# Reading a Tryptophan-and-Lysine Surface: A Binder for GldH

How do you hold on to a surface that is greasy in one spot and charged in the next? That is the problem here. An exposed tryptophan and its hydrophobic neighbours invite nonpolar packing, lysines around them invite acids, and a pair of glycines leaves little side chain to grip. A strand also offers its backbone for hydrogen bonding.

The target is GldH, a lipoprotein associated with bacterial gliding motility. Everything you will hear, structures and outcomes alike, is computed by a predictive model; no experiment has tested it.

Target sequence: MKRLIRYILLVNLITINFGCSPEKGYTFYKSVSNEGLGFNPLIFKVPEGIVNSSKKNIFLRLRNNNEYPYSNIFLLASLRSGEDKIYDDTLEYAMASADGTWLGSGFNEIKESKLWWKGGVILPNEKPLIIEVSQAVRNNGEEKGVSKLKGIISVGISIEDQ

Our binder is a small helical protein of 63 residues. It meets the target mainly through a loop around residues 29 to 31 and the helix that follows.

Starting binder sequence: PKEELFKLIDEHFDELKSIFQERAGNEGVLMSKSQFKEFLESYDNFDEIAEYMIEQFKERINQ

Co-folded model of the target and the binder:
């Protein structure tokens, strides 16, 4: 009886806490030029209307086509409040499985990936919030050049209640 | 439960990720093993989540 009651409570608690279909989520995409994603950051202004005391998950989003030549991607992502950087991260994500199948979802030529970046975030509300996303440098010897990632067609962010 | 869960994630990442994401409804979200650990720890009720995931993993092994 005590063990069964514990299981019922755990299931109910987990179900409540795992509700991951937020109707209040914010998602915004920016188009990438036909040349591809470069080192100049895409800049996302976080709307004041989603800033509150609830903890957030922050996701990056990508749309790619078959011209993207790699199975992974390296990104720089930052969050700042005014000029104060809160996060400044270099991130790596798989884009394809070992057999070359895209991990993103989509029916034909364009695949969308939702990439977890941060969780448990309480967004400050005293200054404008800015997210910047760019390609990170790959260690490939061409190097320092202005390499653009062809096949990345858009980059987005999502901010959702946790 | 953290140390036990994180050892399981180190050894059985895809299965532990599946256990959490099927329950949470976020199966499409991509993350690394280390990001998954950080993601789980960001929850206030992490200990309860960890107990659930360990129990579900044990049930799958016993079948």
């Amino acid at each position: 009886m005590k063990r069964l009651i514990r299981y019922i409570l755990l299931v109910n608690l987990i179900t409540i806490n795992f509700g991951c279909s937020p109707e209040k989520g914010y998602t915004f995409y920016k188009s990438v030029s036909n040349e591809g994603l470069g080192f100049n950051p895409l800049i996302f202004k976080v709307p004041e209307g989603i800033v509150n005391s609830s903890k957030k998950n922050i996701f990056l989003r990508l749309r790619n086509n078959n011209e993207y030549p790699y199975s992974n991607i390296f990104l720089l992502a930052s969050l700042r409040s005014g000029e104060d950087k809160i996060y400044d991260d270099t991130l790596e994500y798989a884009m394809a499985s070992a057999d070359g199948t895209w991990l993103g979802s989509g029916f034909n030529e364009i695949k969308e990936s939702k990439l977890w970046w941060k969780g448990g975030v309480i967004l400050p509300n005293e200054k404008p919030l800015i997210i910047e996303v760019s390609q990170a440098v790959r260690n490939n010897g061409e190097e320092k050049g202005v390499s653009k990632l062809k096949g990345i067609i858009s980059v987005g962010i999502s901010i959702e209640d946790q | 439960p953290k140390e036990e869960l994180f050892k399981l994630i180190d050894e059985h990442f895809d299965e532990l990720k599946s256990i959490f994401q099927e329950r949470a409804g976020n199966e499409g979200v991509l993350m690394s093993k280390s990001q998954f650990k950080e993601f789980l720890e960001s929850y206030d009720n992490f200990d309860e989540i960890a107990e659930y995931m360990i129990e579900q993993f044990k049930e799958r092994i016993n079948q």

## Round 1: A24G

We begin on the binder's second helix, where Ala24 only grazes the target's Phe18 and Cys20. The substitution is A24G, which removes the methyl group.

The predicted outcome of A24G is a gain in binding to the target, so it becomes the current lead. Yet Gly24 has no steady contact at all. The contacts do not explain the gain.

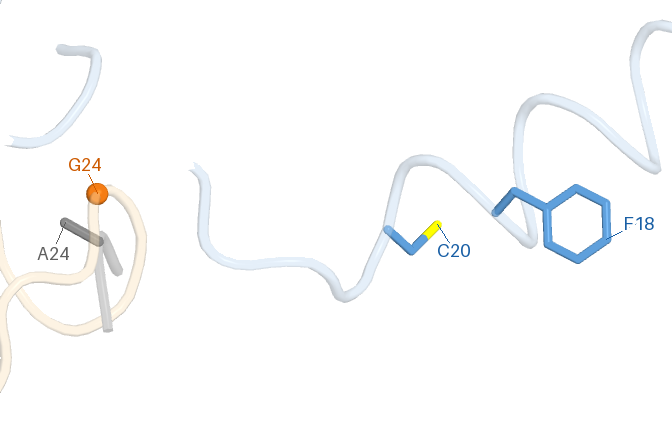
Close-up of A24G near the target's Phe18 and Cys20, with the old side chain in gray, the new one in orange and the target's residues in blue. These views use one predicted model apiece and draw its polar contacts as dashes; the description keeps to bonds found in a majority of the models.

## Round 2: L30A + Y43G

Now two loop positions. Binder Leu30 packs against the target's Leu103 and Leu115, while its backbone hydrogen-bonds with the backbone of Lys114 and Trp116. Binder Tyr43 lies against Gln162. L30A + Y43G trims both side chains.

In terms of binding the target, L30A + Y43G presumably makes the binder far inferior to the current lead, which stays. Ala30 keeps the backbone bonds and Leu115 but loses Leu103; Gly43 hardly reaches Gln162. Lost nonpolar and aromatic surface probably contributes, though the pair cannot be split.

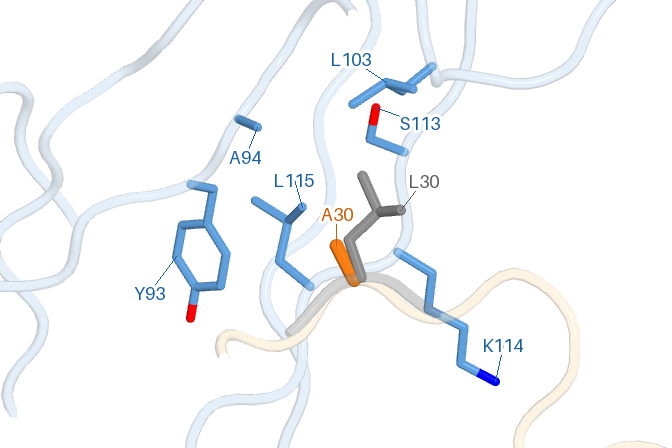
Close-up of L30A with the target's Tyr93, Leu103, Lys114 and Leu115 among the residues drawn.

## Round 3: L30K + F39M

Position 30 again, this time with a charge. Alongside it, Phe39 on the third helix, which packs on the target's Trp116, becomes methionine: L30K + F39M.

This pair seems to diminish predicted affinity severely, and it is dropped. The model gives no trustworthy placement for either new side chain, so there are no new contacts to read. A lysine facing leucines and the target's own Lys114 is a plausible problem, but F39M may share the blame.

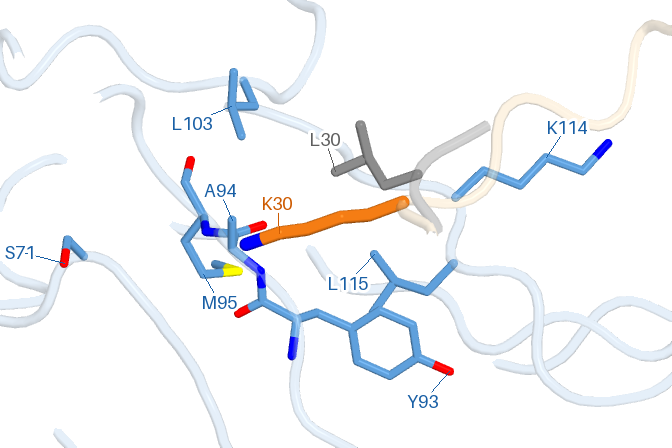
Close-up of L30K, laid onto the earlier design's pose, with the target's Leu103, Lys114 and Leu115 among the residues drawn.

## Round 4: L30I

What if position 30 stays greasy and only its shape changes? L30I stands alone here, replacing the leucine that touches the target's Leu103 and Leu115.

The L30I variant's affinity for the target is estimated to be close to that of the current lead, which is kept. Ile30 holds both leucines and the backbone bonds, and adds packing on Tyr93. The likely reason for the tie is that one hydrophobic side chain replaces another of equal size.

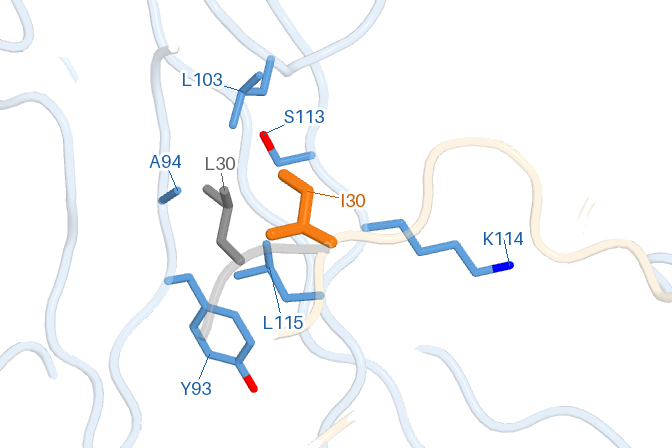
Close-up of L30I with the target's Tyr93, Leu103, Lys114 and Leu115 among the residues drawn.

## Round 5: Q35M + Y43F

On the third helix, binder Gln35 hydrogen-bonds to the target's Tyr93 and to the backbone of Trp116, and also packs on that tryptophan. Tyr43 rests on Gln162. Q35M + Y43F makes both positions less polar.

Were the binder to take on Q35M + Y43F, the expected result would be no real change in binding, so the lead stands. Met35 gives up the hydrogen bonds but packs on Leu91, Tyr93 and Trp116; Phe43 still covers Gln162. Nonpolar contact may be making up for the lost polar bonds.

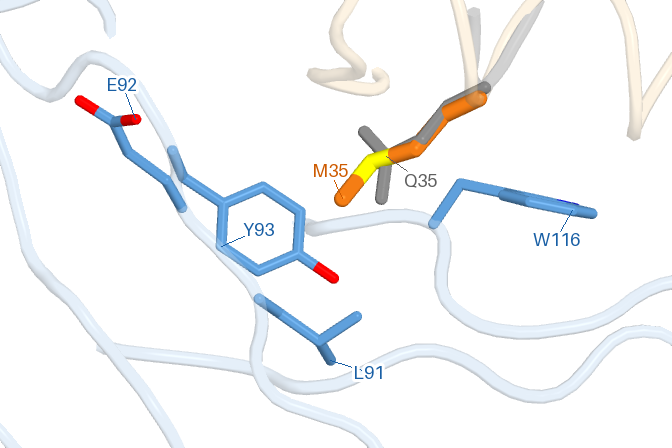
Close-up of Q35M with the target's Leu91, Glu92, Tyr93 and Trp116.

## Round 6: S42R

Further along that helix, binder Ser42 packs on the target's Gly119 and hydrogen-bonds to Gln162. S42R puts a long, positively charged side chain there.

The predicted affinity class for S42R is badly compromised, and the lead does not change. Arg42 has no reliable modelled position. Its size and its charge, with the target's Lys118 close by in sequence, are both reasonable suspects.

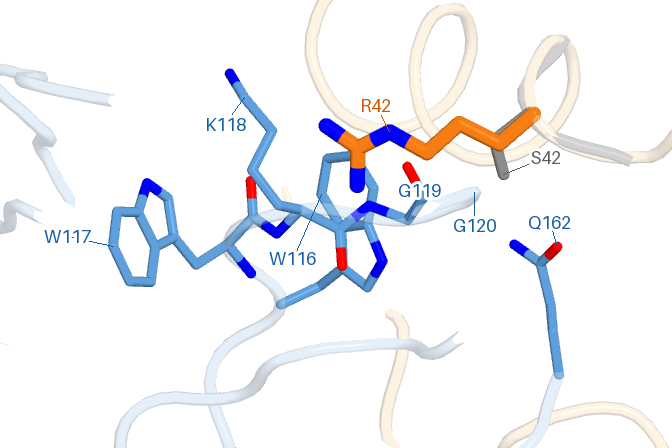
Close-up of S42R, laid onto the earlier design's pose, with the target's Lys118, Gly119, Gly120 and Gln162 among the residues drawn.

## Round 7: L30I + D44E

L30I returns with a partner. Binder Asp44, in a loop, forms a salt bridge with the target's Lys55, and D44E lengthens that acid by one carbon.

The predicted outcome of L30I + D44E is no real change in binding to the target, and neither substitution is carried forward. Ile30 makes the same contacts as before, Tyr93 included. Glu44 has no steady contact, so the salt bridge disappears at no visible cost. Perhaps so exposed a charge pair adds little.

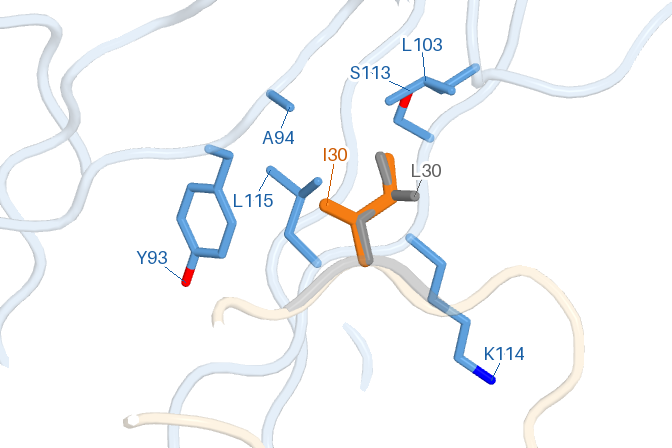
Close-up of L30I, with the old binder laid onto the new pose and the target's Tyr93, Leu103 and Leu115 among the residues drawn.

## Round 8: E38D

Binder Glu38, on the third helix, does two jobs: it packs on the target's Trp116 and forms a salt bridge with Lys118. E38D keeps the charge but shortens the reach.

In terms of binding the target, E38D presumably makes the binder on par with the current lead, which remains. Asp38 still packs on Trp116 but loses the salt bridge, while Asp44 gains packing on Lys55. The retained tryptophan contact may be what matters more.

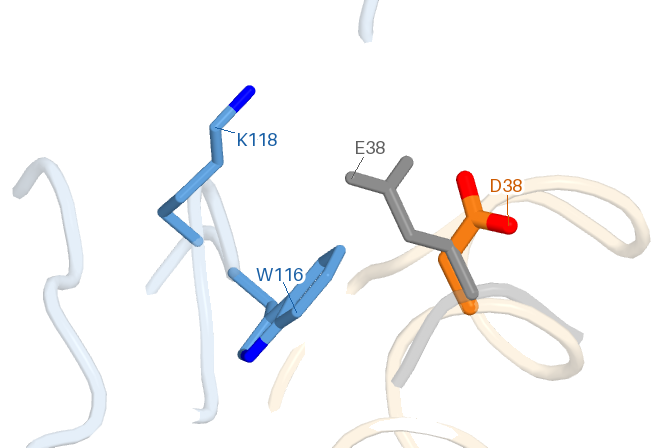
Close-up of E38D with the target's Trp116 and Lys118.

## Round 9: E38M

Same position, no charge at all: E38M replaces the glutamate that touches Trp116 and Lys118.

E38M seems to leave predicted affinity intact, and the lead holds its place. Met38 packs on Trp116 without the salt bridge, and Gln35 loses its hydrogen bond to that tryptophan's backbone. A nonpolar side chain suits an aromatic neighbour, which may offset the losses.

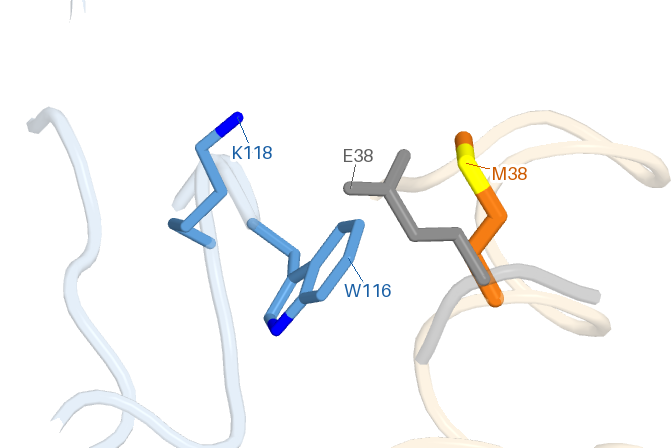
Close-up of E38M with the target's Trp116 and Lys118.

## Round 10: E38Y + D44Q

Now an aromatic ring at 38, plus a neutral side chain at 44. E38Y + D44Q replaces both acids, the partners of the target's Lys118 and Lys55.

The affinity of the E38Y + D44Q variant is estimated to be far lower than that of the current lead, so both are discarded. Tyr38 packs on Trp116, but Gln44 only skims Lys55, and Gln35 again loses its bond to the Trp116 backbone. Removing two negative charges near lysines may hurt, though tyrosine's bulk could matter too.

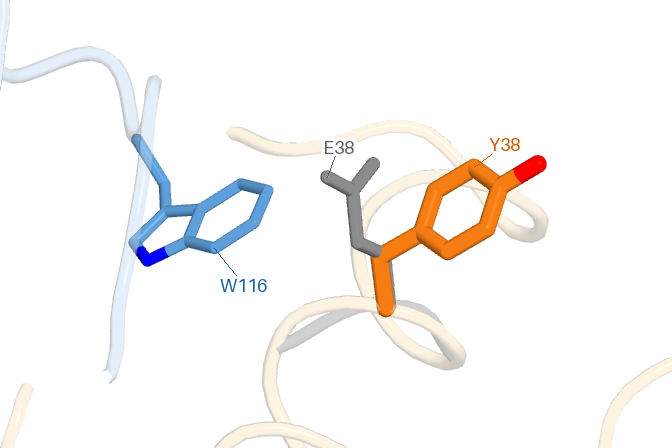
Close-up of E38Y, with the old binder laid onto the new pose and the target's Trp116.

## Round 11: S32N

Binder Ser32 sits in the loop before the third helix and touches nothing steadily. S32N offers a larger polar side chain.

Were the binder to take on S32N, the expected result would be no real change in binding, and the lead stays put. Asn32 just brushes the target's Glu92, while Gln35 loses its bond to the Trp116 backbone. So slight a contact would not be expected to add much.

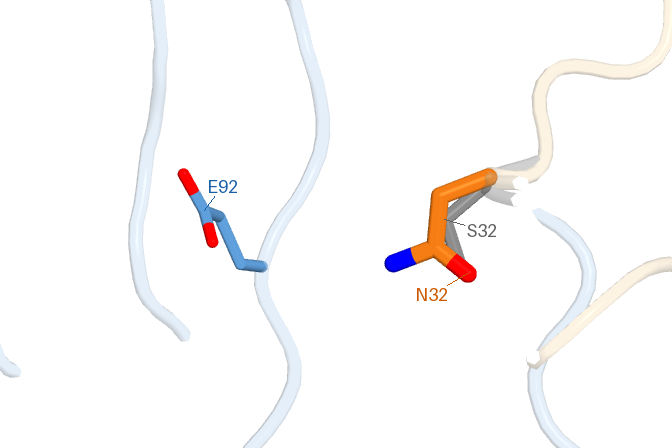
Close-up of S32N, with the old binder laid onto the new pose and the target's Glu92.

## Round 12: L30I + F39W

Isoleucine comes back at 30, replacing the leucine on Leu103 and Leu115. With it, F39W enlarges the ring that packs on the target's Trp116.

The predicted affinity class for L30I + F39W is improved, and the pair becomes the current lead. Trp39 packs on Asn57, Phe59 and Trp116 and hydrogen-bonds to Asn57. Ile30 again adds Tyr93, the backbone of Ser42 bonds to Lys55, and Met31 lets go of Trp116. L30I alone was neutral against this same parent, so the larger aromatic probably matters, by itself or with Ile30.

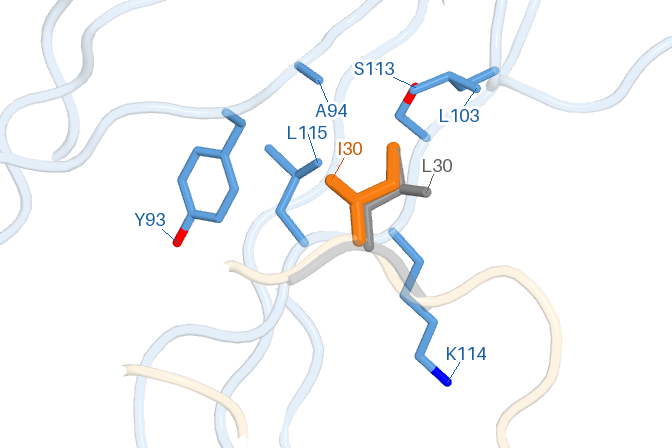
Close-up of L30I with the target's Tyr93, Leu103, Lys114 and Leu115 among the residues drawn.

## Round 13: Y43D

Back to the loop, where binder Tyr43 packs on the target's Gln162. Y43D swaps the ring for a small acid.

The predicted outcome of Y43D is a large loss of binding to the target, so the lead is unchanged. Asp43 scarcely meets Gln162. Trp39 also loses Asn57, and Ser42 its backbone bond to Lys55. Phenylalanine was tolerated here in company, which suggests that the ring matters more than the hydroxyl.

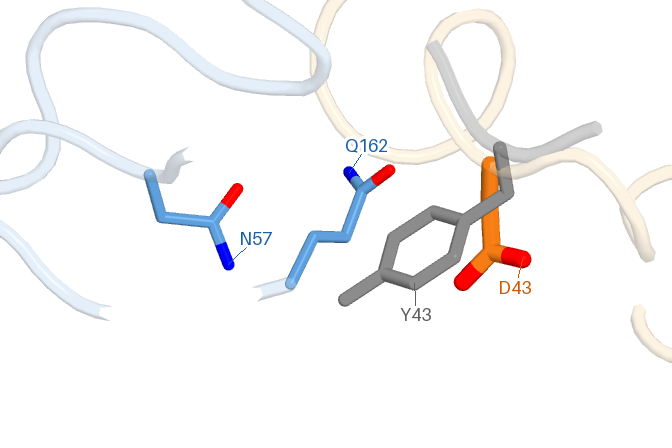
Close-up of Y43D with the target's Asn57 and Gln162.

## Round 14: V29I + S42L

Binder Val29, in the loop, packs on the target's Phe59, Lys114 and Trp116. Ser42 touches Gly119, bonds to Gln162, and bonds through its backbone to Lys55. V29I + S42L enlarges both.

In terms of binding the target, V29I + S42L presumably makes the binder far inferior to the current lead, which survives. Ile29 repeats valine's contacts. Leu42 packs on Trp116, Gly119 and Gly120 but loses its hydrogen bonds, and Trp39 loses Asn57 and Phe59. Leucine's inability to replace serine's polar bond may contribute; the pair leaves this open.

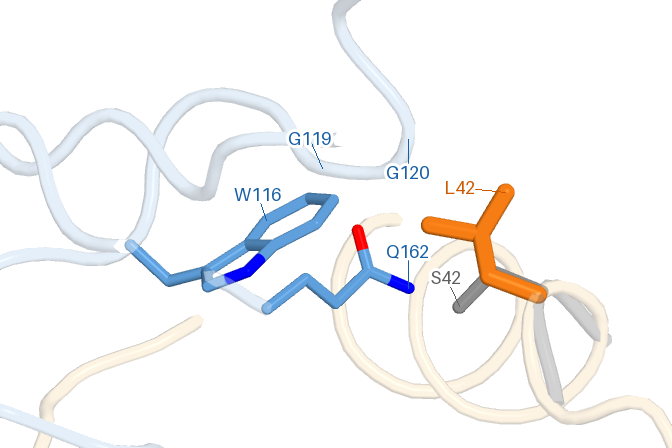
Close-up of S42L, with the old binder laid onto the new pose and the target's Trp116, Gly119, Gly120 and Gln162.

## Round 15: S18E + G24V

Two positions on the second helix, neither in steady contact with the target: S18E + G24V adds a charge at one and a branched side chain at the other.

S18E + G24V seems to enhance predicted affinity, and both are carried forward in a new lead. Neither new side chain touches the target steadily. Instead, the backbone of binder Gly25 bonds to Lys24, and Asn26 bonds to Lys114 and Glu160. Any benefit appears indirect, and we cannot say which substitution supplies it.

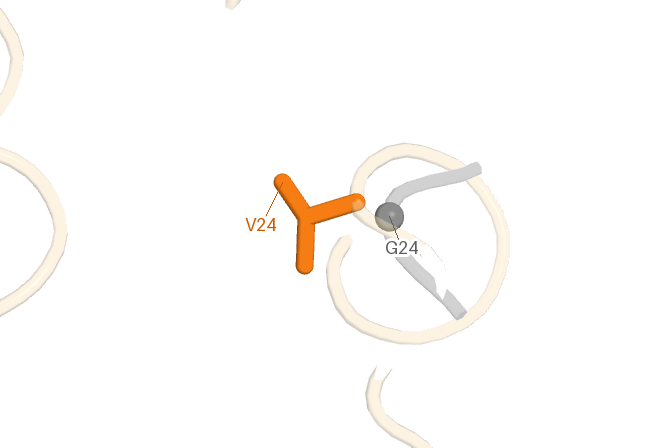
Close-up of G24V, where no target residue lies close enough to be drawn.

## Round 16: G25W + W39F

Here the substitutions hit two working positions. Binder Gly25, in the loop, has that backbone bond to Lys24; Trp39 holds Asn57, Phe59 and Trp116. The change is G25W + W39F.

The G25W + W39F variant's affinity is estimated to be lower than that of the current lead, which stays. The binder shifts on the surface. Trp25 packs on Phe59, Phe39 keeps only Trp116, and Asn26 loses both its bonds. Glu27 gains salt bridges to Arg61 and Lys114. Phenylalanine cannot hydrogen-bond through its side chain, a possible part of the loss.

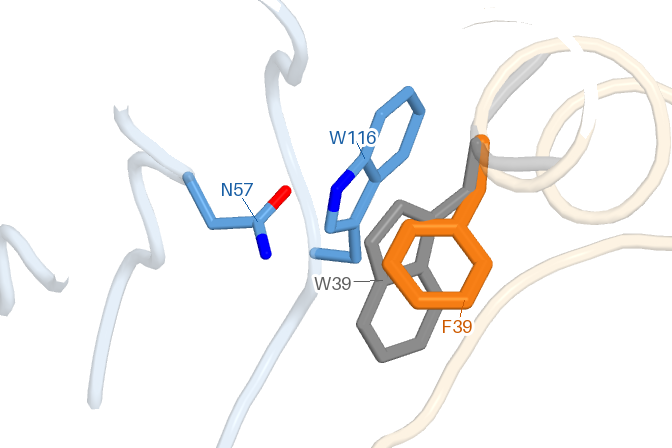
Close-up of W39F, with the old binder laid onto the new pose and the target's Asn57 and Trp116.

## Round 17: I30K + Q35N

Binder Ile30 now packs on the target's Tyr93 and Leu115, with its backbone bonded to Lys114 and Trp116. Gln35 bonds to Tyr93 and the Trp116 backbone. I30K + Q35N charges one and shortens the other.

Were the binder to take on I30K + Q35N, the expected result would be a large loss of binding; the lead remains. Neither new side chain is placed with confidence. A charge in a greasy contact is again a likely culprit, though not an isolated one.

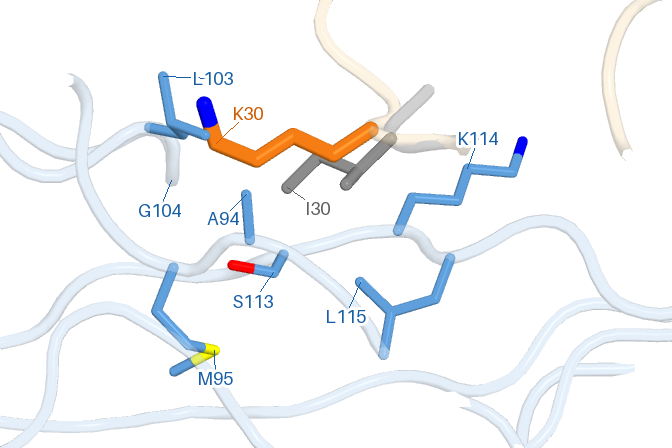
Close-up of I30K, laid onto the earlier design's pose, with the target's Leu103, Lys114 and Leu115 among the residues drawn.

## Round 18: I30V + S42N

Finally, two modest changes. I30V trims the side chain on Tyr93 and Leu115; S42N enlarges the one that meets Gly119 and Gln162.

The predicted affinity class for I30V + S42N is badly compromised, and the lead is retained. Val30 keeps every contact of isoleucine. Asn42 packs on Gly120 instead, without the bond to Gln162; Trp39 gains Gly119, while Gly25 and Asn26 lose their bonds. The extra size at 42 is a candidate cause, but the pair was never separated.

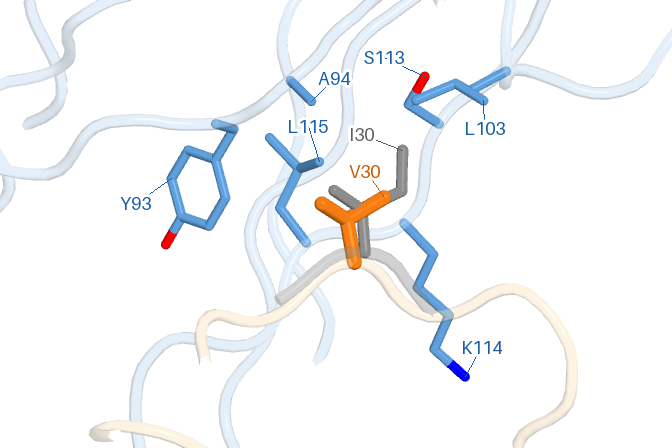
Close-up of I30V with the target's Tyr93, Leu103, Lys114 and Leu115 among the residues drawn.

## What this target wants

The best design is therefore the lead from round 15. It carries S18E, A24V, L30I and F39W relative to the start, and is predicted to bind far better.

Final binder sequence: PKEELFKLIDEHFDELKEIFQERVGNEGVIMSKSQFKEWLESYDNFDEIAEYMIEQFKERINQ

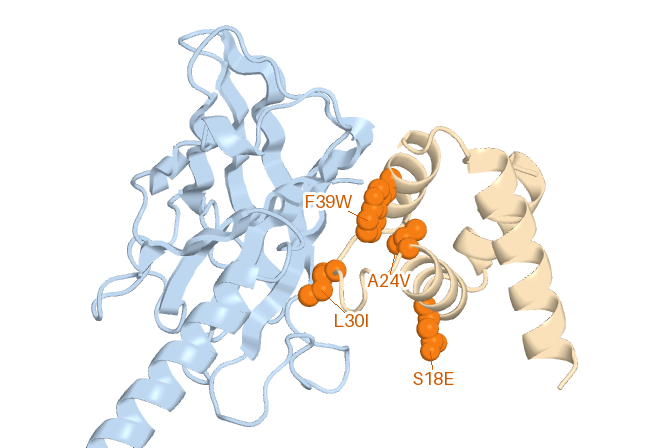
The whole final complex, with the target in pale blue, the binder in pale orange and the side chains that differ from the start as orange spheres.

The predictions favor a greasy centre with polar edges. Position 30 wants a leucine or isoleucine facing Tyr93 and Leu115, while its backbone bonds to the strand. Lysine there fell badly twice, and alanine once, always in company. Position 39 favors tryptophan, which reaches Asn57 and Phe59 as well as Trp116.

Position 42 favors small, polar serine beside Gly119 and Gln162. Arginine alone is predicted to be very costly, and leucine and asparagine appear only in losing pairs. Position 43 wants an aromatic ring on Gln162; avoid aspartate.

Other positions are more forgiving. At 38, glutamate, aspartate and methionine all seem acceptable against Trp116, so the salt bridge to Lys118 looks helpful at most. At 35, glutamine works, and methionine was tolerated alongside Y43F. At 44, losing the bridge to Lys55 cost nothing visible when glutamate came in with L30I.

Gly25 and Asn26 add polar bonds in the final model, so that loop deserves care. Position 24 gives no simple rule: glycine replaced alanine with a gain, then valine replaced glycine with another, in company. Some of what helps here never touches the target.